User: The target is a DUF6630 family protein from Streptococcus.

Target sequence: PYDIIESVKILIVIKDILGDKLMTDKEKSIYRDIIHLLTDNTTVHENLEQCLESPKGYLISNFDRFDERGMDEDDNEHDIVWIAIVDELLETGKVVELDCRVELEDFLYVFQPLVDAAGLELSDEWFDEDESVPQWCNILDKKWLSEDTYVAGIDIDSDSYVIFPSQRETLKKLLLLGKQLNHRFDLAKNL

Starting minibinder: MSPKDKKSEELEKKFEEFEKKAEELEKKAEELEKNGEENPEAVQQLAIKLLIFLEELGKVGVKGKRRRIIKKIIKRVAKIVAEKLEKLL

A model of the two together, with the target as the first chain:
């Protein structure tokens, strides 16, 4: 029959699931540090500052993009900000987003402009077309070792990969900052 | 069919299974919400099923928009269950 103690334990877990966690001033400062590491574009900085002040307002103003990702104003503020960062970077060509099933030809086509902007080499001869984004990025990490550059990934809990070339020291900073927010930067090969 | 396509097809099937299960939980929660009499065993059973569902969803690797759709359904279930549990306690 009914167990009051078990029901209390269950209710605690359920309320944690239902609770919306608001961002603290410290967390907003960490987001700003991440944003400034990822881009020096002042328009992006201004847009994301508006997002930090009002994540739901940013979502409403950009509803079609968030709706496409299955998000609305009831989503967690931290998730809204994270997606906003990625969307701003996508729109300004700082990252690329690739479906998990992407073919090698499309991977190379989509990633090439960003690789070129970083002054790096990219050759279709390096890859096995039967592999996938993480394995291809592992190869790039090895090829770009002399440039101290790796393929970084931003985990947005999606069946897509968001990637960009990053110097080792920048990626280390991003990893540590993201961890403080329970958001994941990683080597793309680890995604 | 490539290994990538086969893996994606398997995930789509799992999404459909979890979506169906989430909708069944939602229907049961709505029935409890409409019931004028308290039924503590049914509320507790639904709450347990909800927690089991969430644990299983976390293991299966459904991500992104698909997972968000399922979680929105489950958030509604969780709201109803929490309200009913609070009245019992």

Expert: Every structure and binding outcome here is computed, not measured.

User: What does Arg67Gln do in the binder's third helix?

Expert: Predicted affinity is about the same, so the starting design remains the parent. Arg67 forms a salt bridge with the target's Asp157, which neutral glutamine only grazes. In this parent, the bridge appears dispensable.

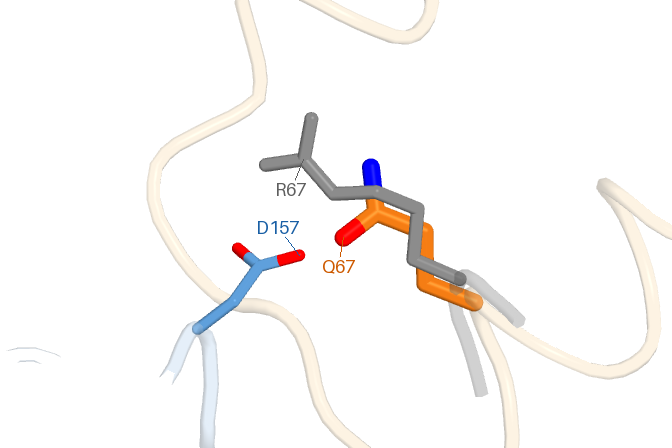
Arg67Gln beside the target's Asp157, with the old side chain gray, the new one orange and target residues blue. These views use one predicted model apiece and draw its polar contacts as dashes; the discussion ignores those that don't recur across predictions.

User: And Leu54Tyr, in the second helix?

Expert: This variant is predicted to bind more tightly and becomes the parent. Both side chains rest against the target's Ile17, but the broader aromatic ring may cover it better. Nearby, the binder's Leu51 takes over from Leu50 in contacting the target's Ile14.

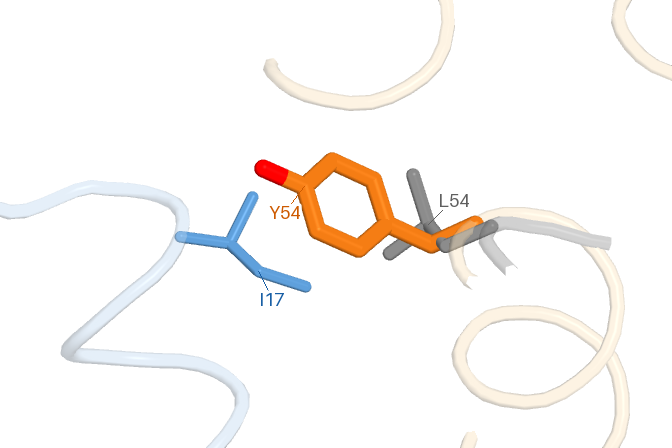
Leu54Tyr with the target's Ile17.

User: What about Lys79Arg, in the third helix?

Expert: Predicted affinity is higher, and the change is kept. Lysine hardly reaches the target's Leu18, whereas arginine lies against it. The charge is the same, so the benefit probably comes from arginine's reach and flat tip.

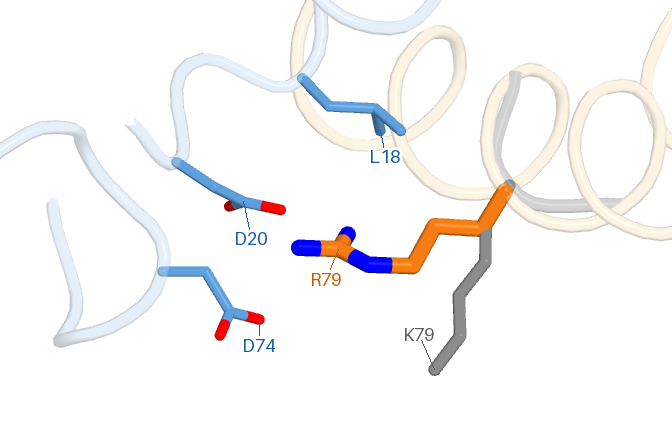
Lys79Arg with the target's Leu18, Asp20 and Asp74.

User: How does Lys75Ile fare, one turn away?

Expert: It is a poorer predicted binder and is dropped. Lys75 both touches the target's Leu18 and hydrogen bonds to the backbone of its Asp74. Isoleucine keeps Leu18 and adds Ile17, but cannot make the hydrogen bond. Extra hydrophobic contact apparently does not compensate at this acidic edge.

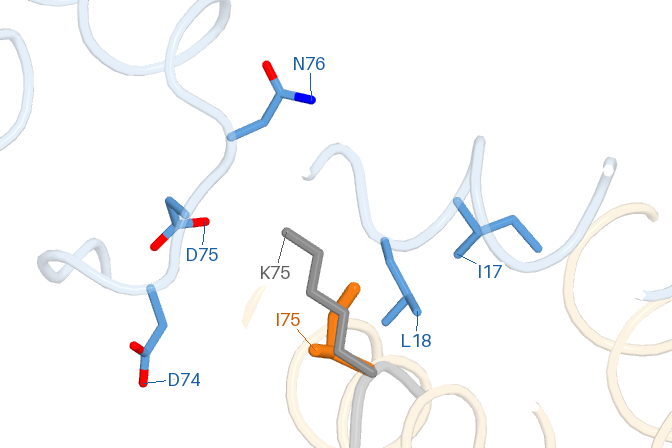
Lys75Ile with the target's Ile17, Leu18, Asp74, Asp75 and Asn76.

User: What happens with Leu88Ile, near the binder's C-terminus?

Expert: Predicted affinity holds steady, and the parent stays. Isoleucine makes fuller contact with the target's Tyr2 than leucine does, but either hydrophobic shape seems adequate.

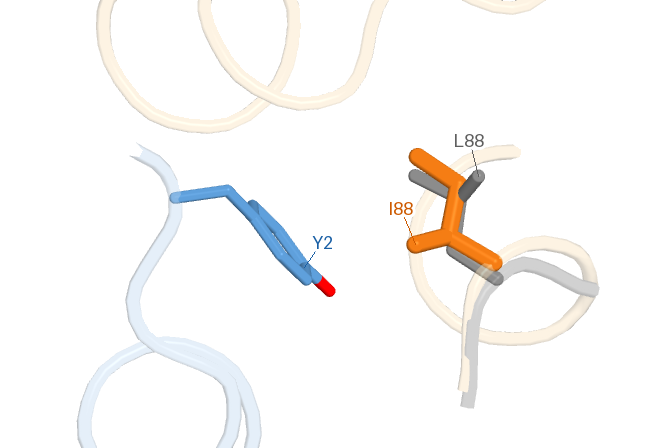
Leu88Ile with the target's Tyr2.

User: Suppose Ser8Phe, Arg67Lys, Lys71Met and Ala78Gly come together.

Expert: The variant is predicted to bind more tightly, and all four carry forward. In the first helix, Phe8 lies against the target's Arg101, which serine only brushes in the parent. Lys67 keeps the salt bridge to the target's Asp157 and also nestles against it.

Met71 gains a faint contact with the target's Ile17, while Gly78 loosens the contact with its Leu18. The binder also loses Lys75's hydrogen bond and Val81's contact with the target's Ile14. This variant alone cannot show which change helps.

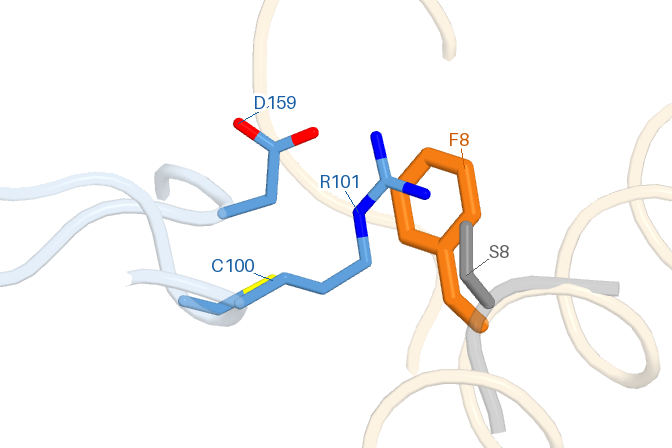
Ser8Phe with the target's Cys100, Arg101 and Asp159.

User: How about Gln44Met, Lys65Ser and Lys72Leu?

Expert: Predicted affinity is much lower, so the parent stands. Gln44, in the second helix, touches the target's Tyr2 and hydrogen bonds to the Asp3 backbone; methionine sits against Ser7 and Ile10 instead.

In the third helix, Lys65 rests on the target's Arg69 and Gly70, while Lys72 bonds to the Gly70 backbone and forms a salt bridge with Asp72. Neither replacement keeps a stable contact. Losing polar anchors at separate sites plausibly explains the fall.

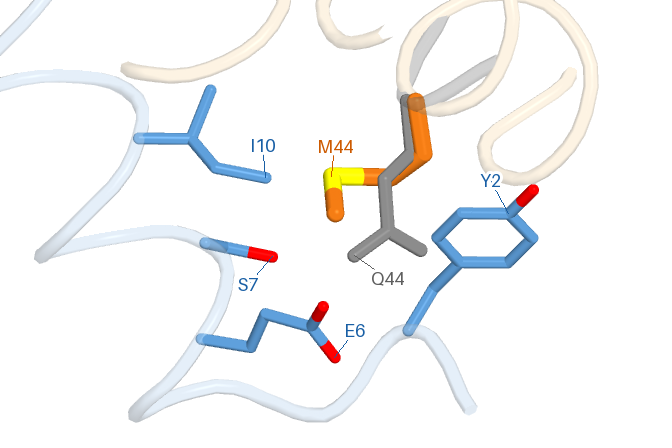
Gln44Met with the target's Tyr2, Glu6, Ser7 and Ile10, the old binder overlaid on the new pose.

User: And Gln44Glu, Gly64Tyr, Lys72Arg and Leu89Ile?

Expert: This combination is predicted to bind far more weakly and is discarded. Glu44 lacks glutamine's hydrogen bond donor and loses the bond to the target's Asp3. In the binder's loop, Tyr64 touches the target's Asp159 but gives up glycine's backbone bond to Asp157.

Arg72 trades lysine's bonds for a salt bridge with the target's Asp67, and terminal Ile89 shifts from the target's Ile4 toward Ser7. The lost backbone bonds are likely contributors, though no change is isolated.

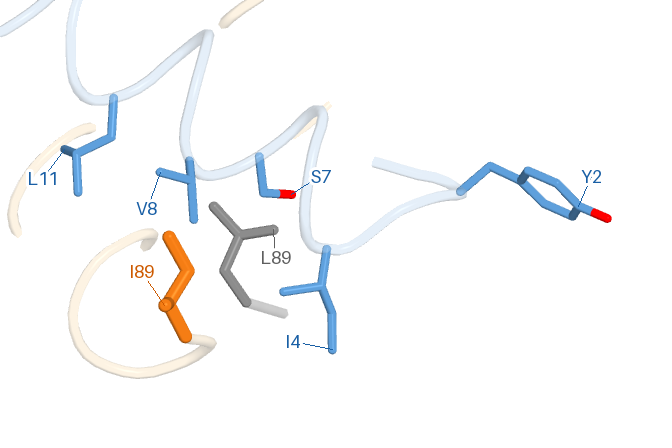
Leu89Ile with the target's Tyr2, Ile4, Ser7, Val8 and Leu11.

User: What does Pro3Lys do, at the start of the first helix?

Expert: It leaves predicted affinity essentially unchanged and is not kept. Neither residue makes a lasting contact with the target.

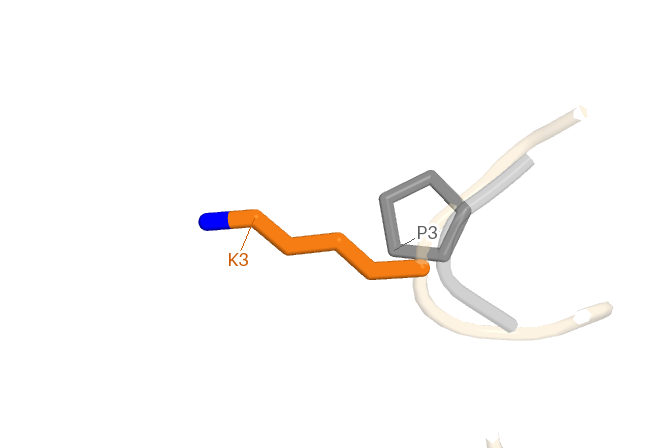
Pro3Lys, with no target residue near enough to draw.

User: What about Arg79Phe?

Expert: The result is a poorer predicted binder, so arginine stays. Phenylalanine only skims the target's Leu18, much as the original lysine does. Reach appears to matter more here than hydrophobicity.

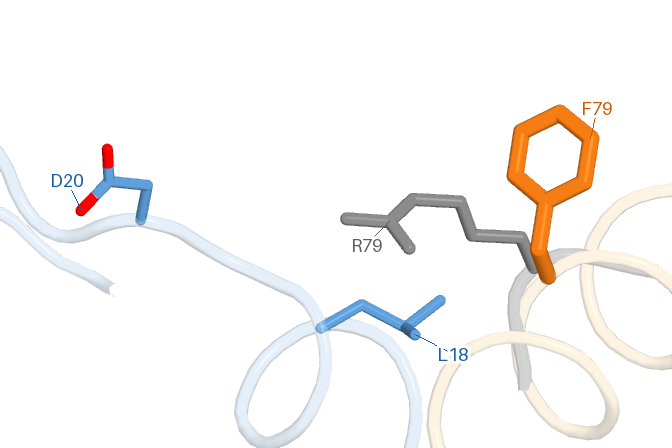
Arg79Phe with the target's Leu18 and Asp20.

User: How do Asp5Gly, Phe8Tyr and Leu51Arg fare together?

Expert: Predicted affinity is lower, and none is kept. Gly5 loses a faint contact with the target's Arg101, while Tyr8 keeps its own and adds a hydrogen bond to the Cys100 backbone. Leu51 covers the target's Ile10, Val13 and Ile14, but arginine retains only Val13. A charge on that hydrophobic patch is a likely cost, although the other changes may contribute.

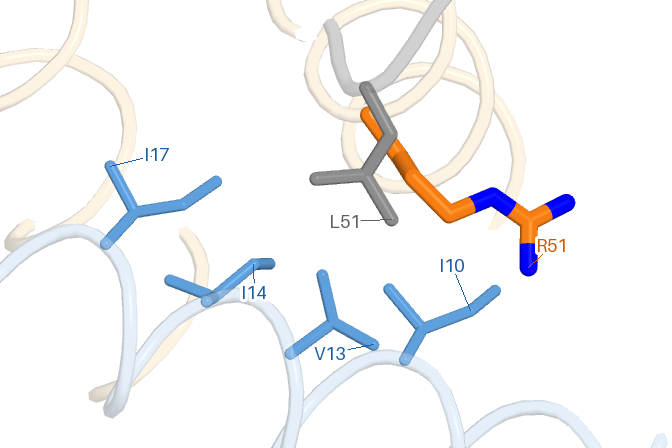
Leu51Arg with the target's Ile10, Val13, Ile14 and Ile17.

User: And Ala47Gly, Val62Ile and Ala82Val?

Expert: Together they give a better predicted binder, which becomes the parent. In the third helix, Val82 fits against the target's Leu11, Ile14 and Lys15, where alanine offers only glancing contact. The binder's Val81 and Leu85 also pick up the target's Ile14 and Ile10, respectively.

Position 47 stays in faint contact, and loop position 62 has no stable contact either way. Fuller hydrophobic packing is the likely explanation, but valine is not tested alone.

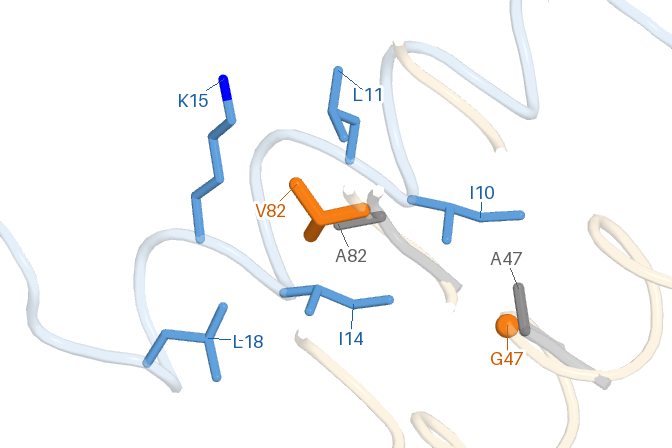
Ala82Val and Ala47Gly with the target's Ile10, Leu11, Ile14, Lys15 and Leu18.

User: What comes of Gln44Glu, Ile74Val, Leu85Arg and Glu86Tyr?

Expert: Predicted affinity is far lower, and the parent is retained. Glu44 again loses the hydrogen bond to the target's Asp3. Arg85 hydrogen bonds to the target's Ser7 but gives up leucine's contact with Ile10. Tyr86 loses both glutamate's contact with the target's Leu11 and its salt bridge to Lys15. Position 74 just brushes the target's Ile17 either way. Several of these losses may add up.

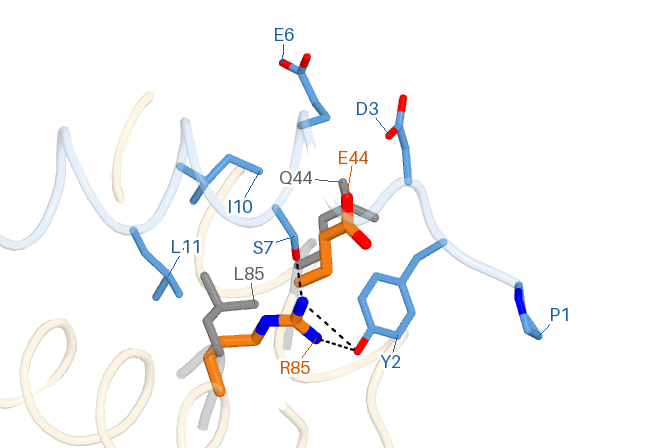
Leu85Arg and Gln44Glu with target residues including Tyr2, Asp3, Ser7, Ile10 and Leu11.

User: What does Phe8Gln do?

Expert: The variant is predicted to bind about as tightly, so Phe8 remains. Glutamine also lies against the target's Arg101 and reaches Cys100, suggesting that an aromatic ring is unnecessary here.

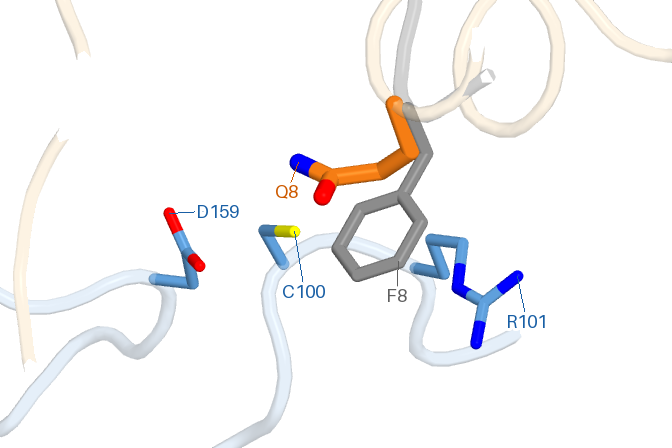
Phe8Gln with the target's Cys100, Arg101 and Asp159.

User: What about Lys67Arg, restoring the starting residue?

Expert: It is predicted to bind more weakly, and lysine stays. Both form a salt bridge with the target's Asp157, so the contacts do not explain the difference.

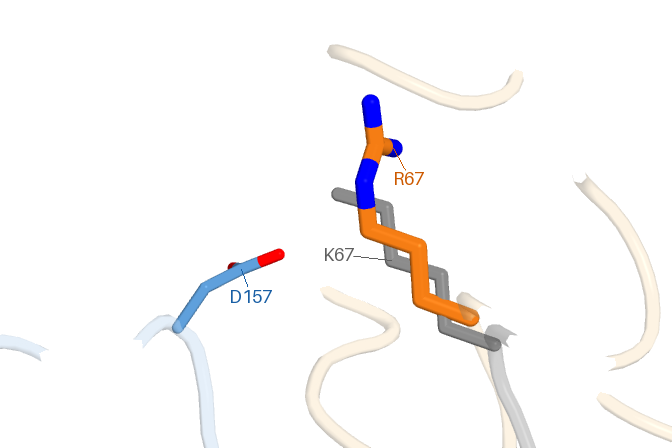
Lys67Arg with the target's Asp157.

User: And Lys67Gln?

Expert: Predicted affinity is lower, so this change is dropped too. Glutamine loses the bridge to the target's Asp157. Yet arginine keeps that bridge and also trails lysine, and it roughly ties with glutamine in the starting design. The preference seems specific to lysine rather than to positive charge.

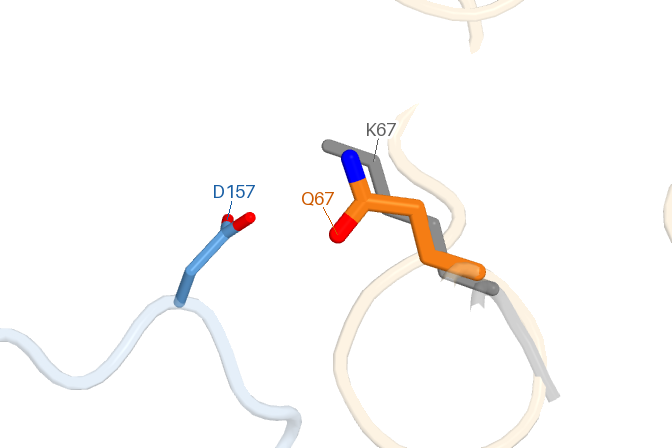
Lys67Gln with the target's Asp157.

User: How does Arg68Lys fare next door?

Expert: Predicted affinity barely moves, and the parent stays. Arginine hydrogen bonds to the target's Arg69 backbone and touches Gly70 and Met71. Lysine keeps only Gly70 but gains a salt bridge with the target's Asp75, apparently an even trade.

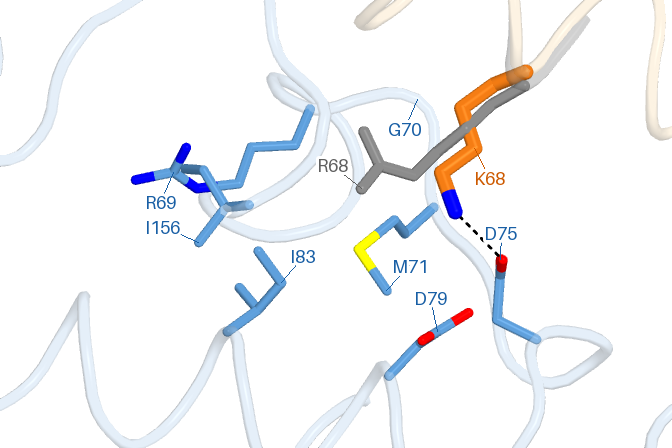
Arg68Lys with target residues including Arg69, Gly70, Met71 and Asp75.

User: What about Glu41Leu, Lys63Ser and Glu86Lys?

Expert: This variant is a poorer predicted binder and is not kept. In the second helix, Leu41 preserves contact with the target's Pro1. In the loop, Ser63 still touches the target's Asp157 and Ser158, adding a hydrogen bond to the latter's backbone.

Lys86, however, replaces a salt bridge to the target's Lys15 with a like charge, and the binder's Asp5 loses its bridge to the target's Arg101. Repulsion is a plausible cause, though it is not isolated.

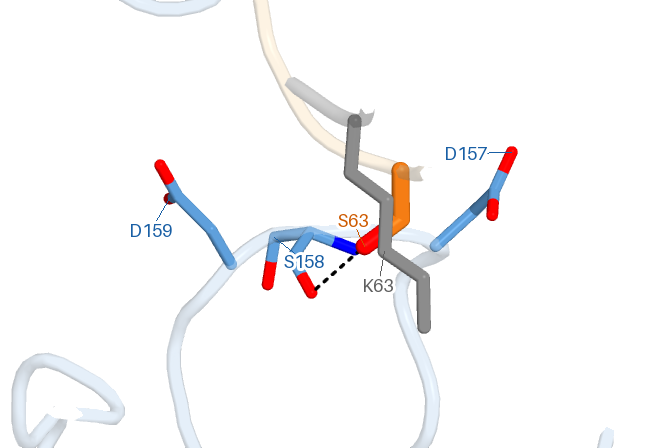
Lys63Ser with the target's Asp157, Ser158 and Asp159.

User: Which design is best overall?

Expert: The current parent, whose predicted affinity is much higher than the starting design's. It carries Ser8Phe, Ala47Gly, Leu54Tyr, Val62Ile, Arg67Lys, Lys71Met, Ala78Gly, Lys79Arg and Ala82Val.

Final sequence: MSPKDKKFEELEKKFEEFEKKAEELEKKAEELEKNGEENPEAVQQLGIKLLIFYEELGKVGIKGKRKRIIMKIIKRVGRIVVEKLEKLL

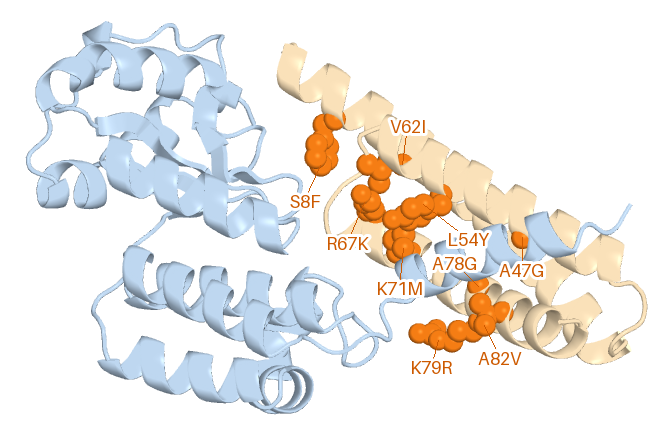
The final complex, with the target pale blue, the binder pale orange and side chains that differ from the start as orange spheres.

User: What does this target want from a binder?

Expert: The predictions favor hydrophobic cover along the target's helix from Ile10 to Leu18, supplied by the binder's Leu51, Tyr54, Val81, Val82 and Leu85, with Arg79 reaching Leu18. Single changes directly support Tyr54 and Arg79.

Around the target's acidic loops, they favor basic binder residues: lysine at 67 and 75, and either arginine or lysine at 68. Gln44, Gly64, Lys65, Lys72 and Glu86 also look worth keeping, though that evidence comes from combined changes. Binder positions 3, 8 and 88 have some latitude.

The predictions argue against isoleucine at 75 and phenylalanine at 79. More tentatively, they suggest avoiding charges at 51 and 85, a positive residue facing the target's Lys15, and changes that sacrifice hydrogen bonds to the target's backbone without a replacement.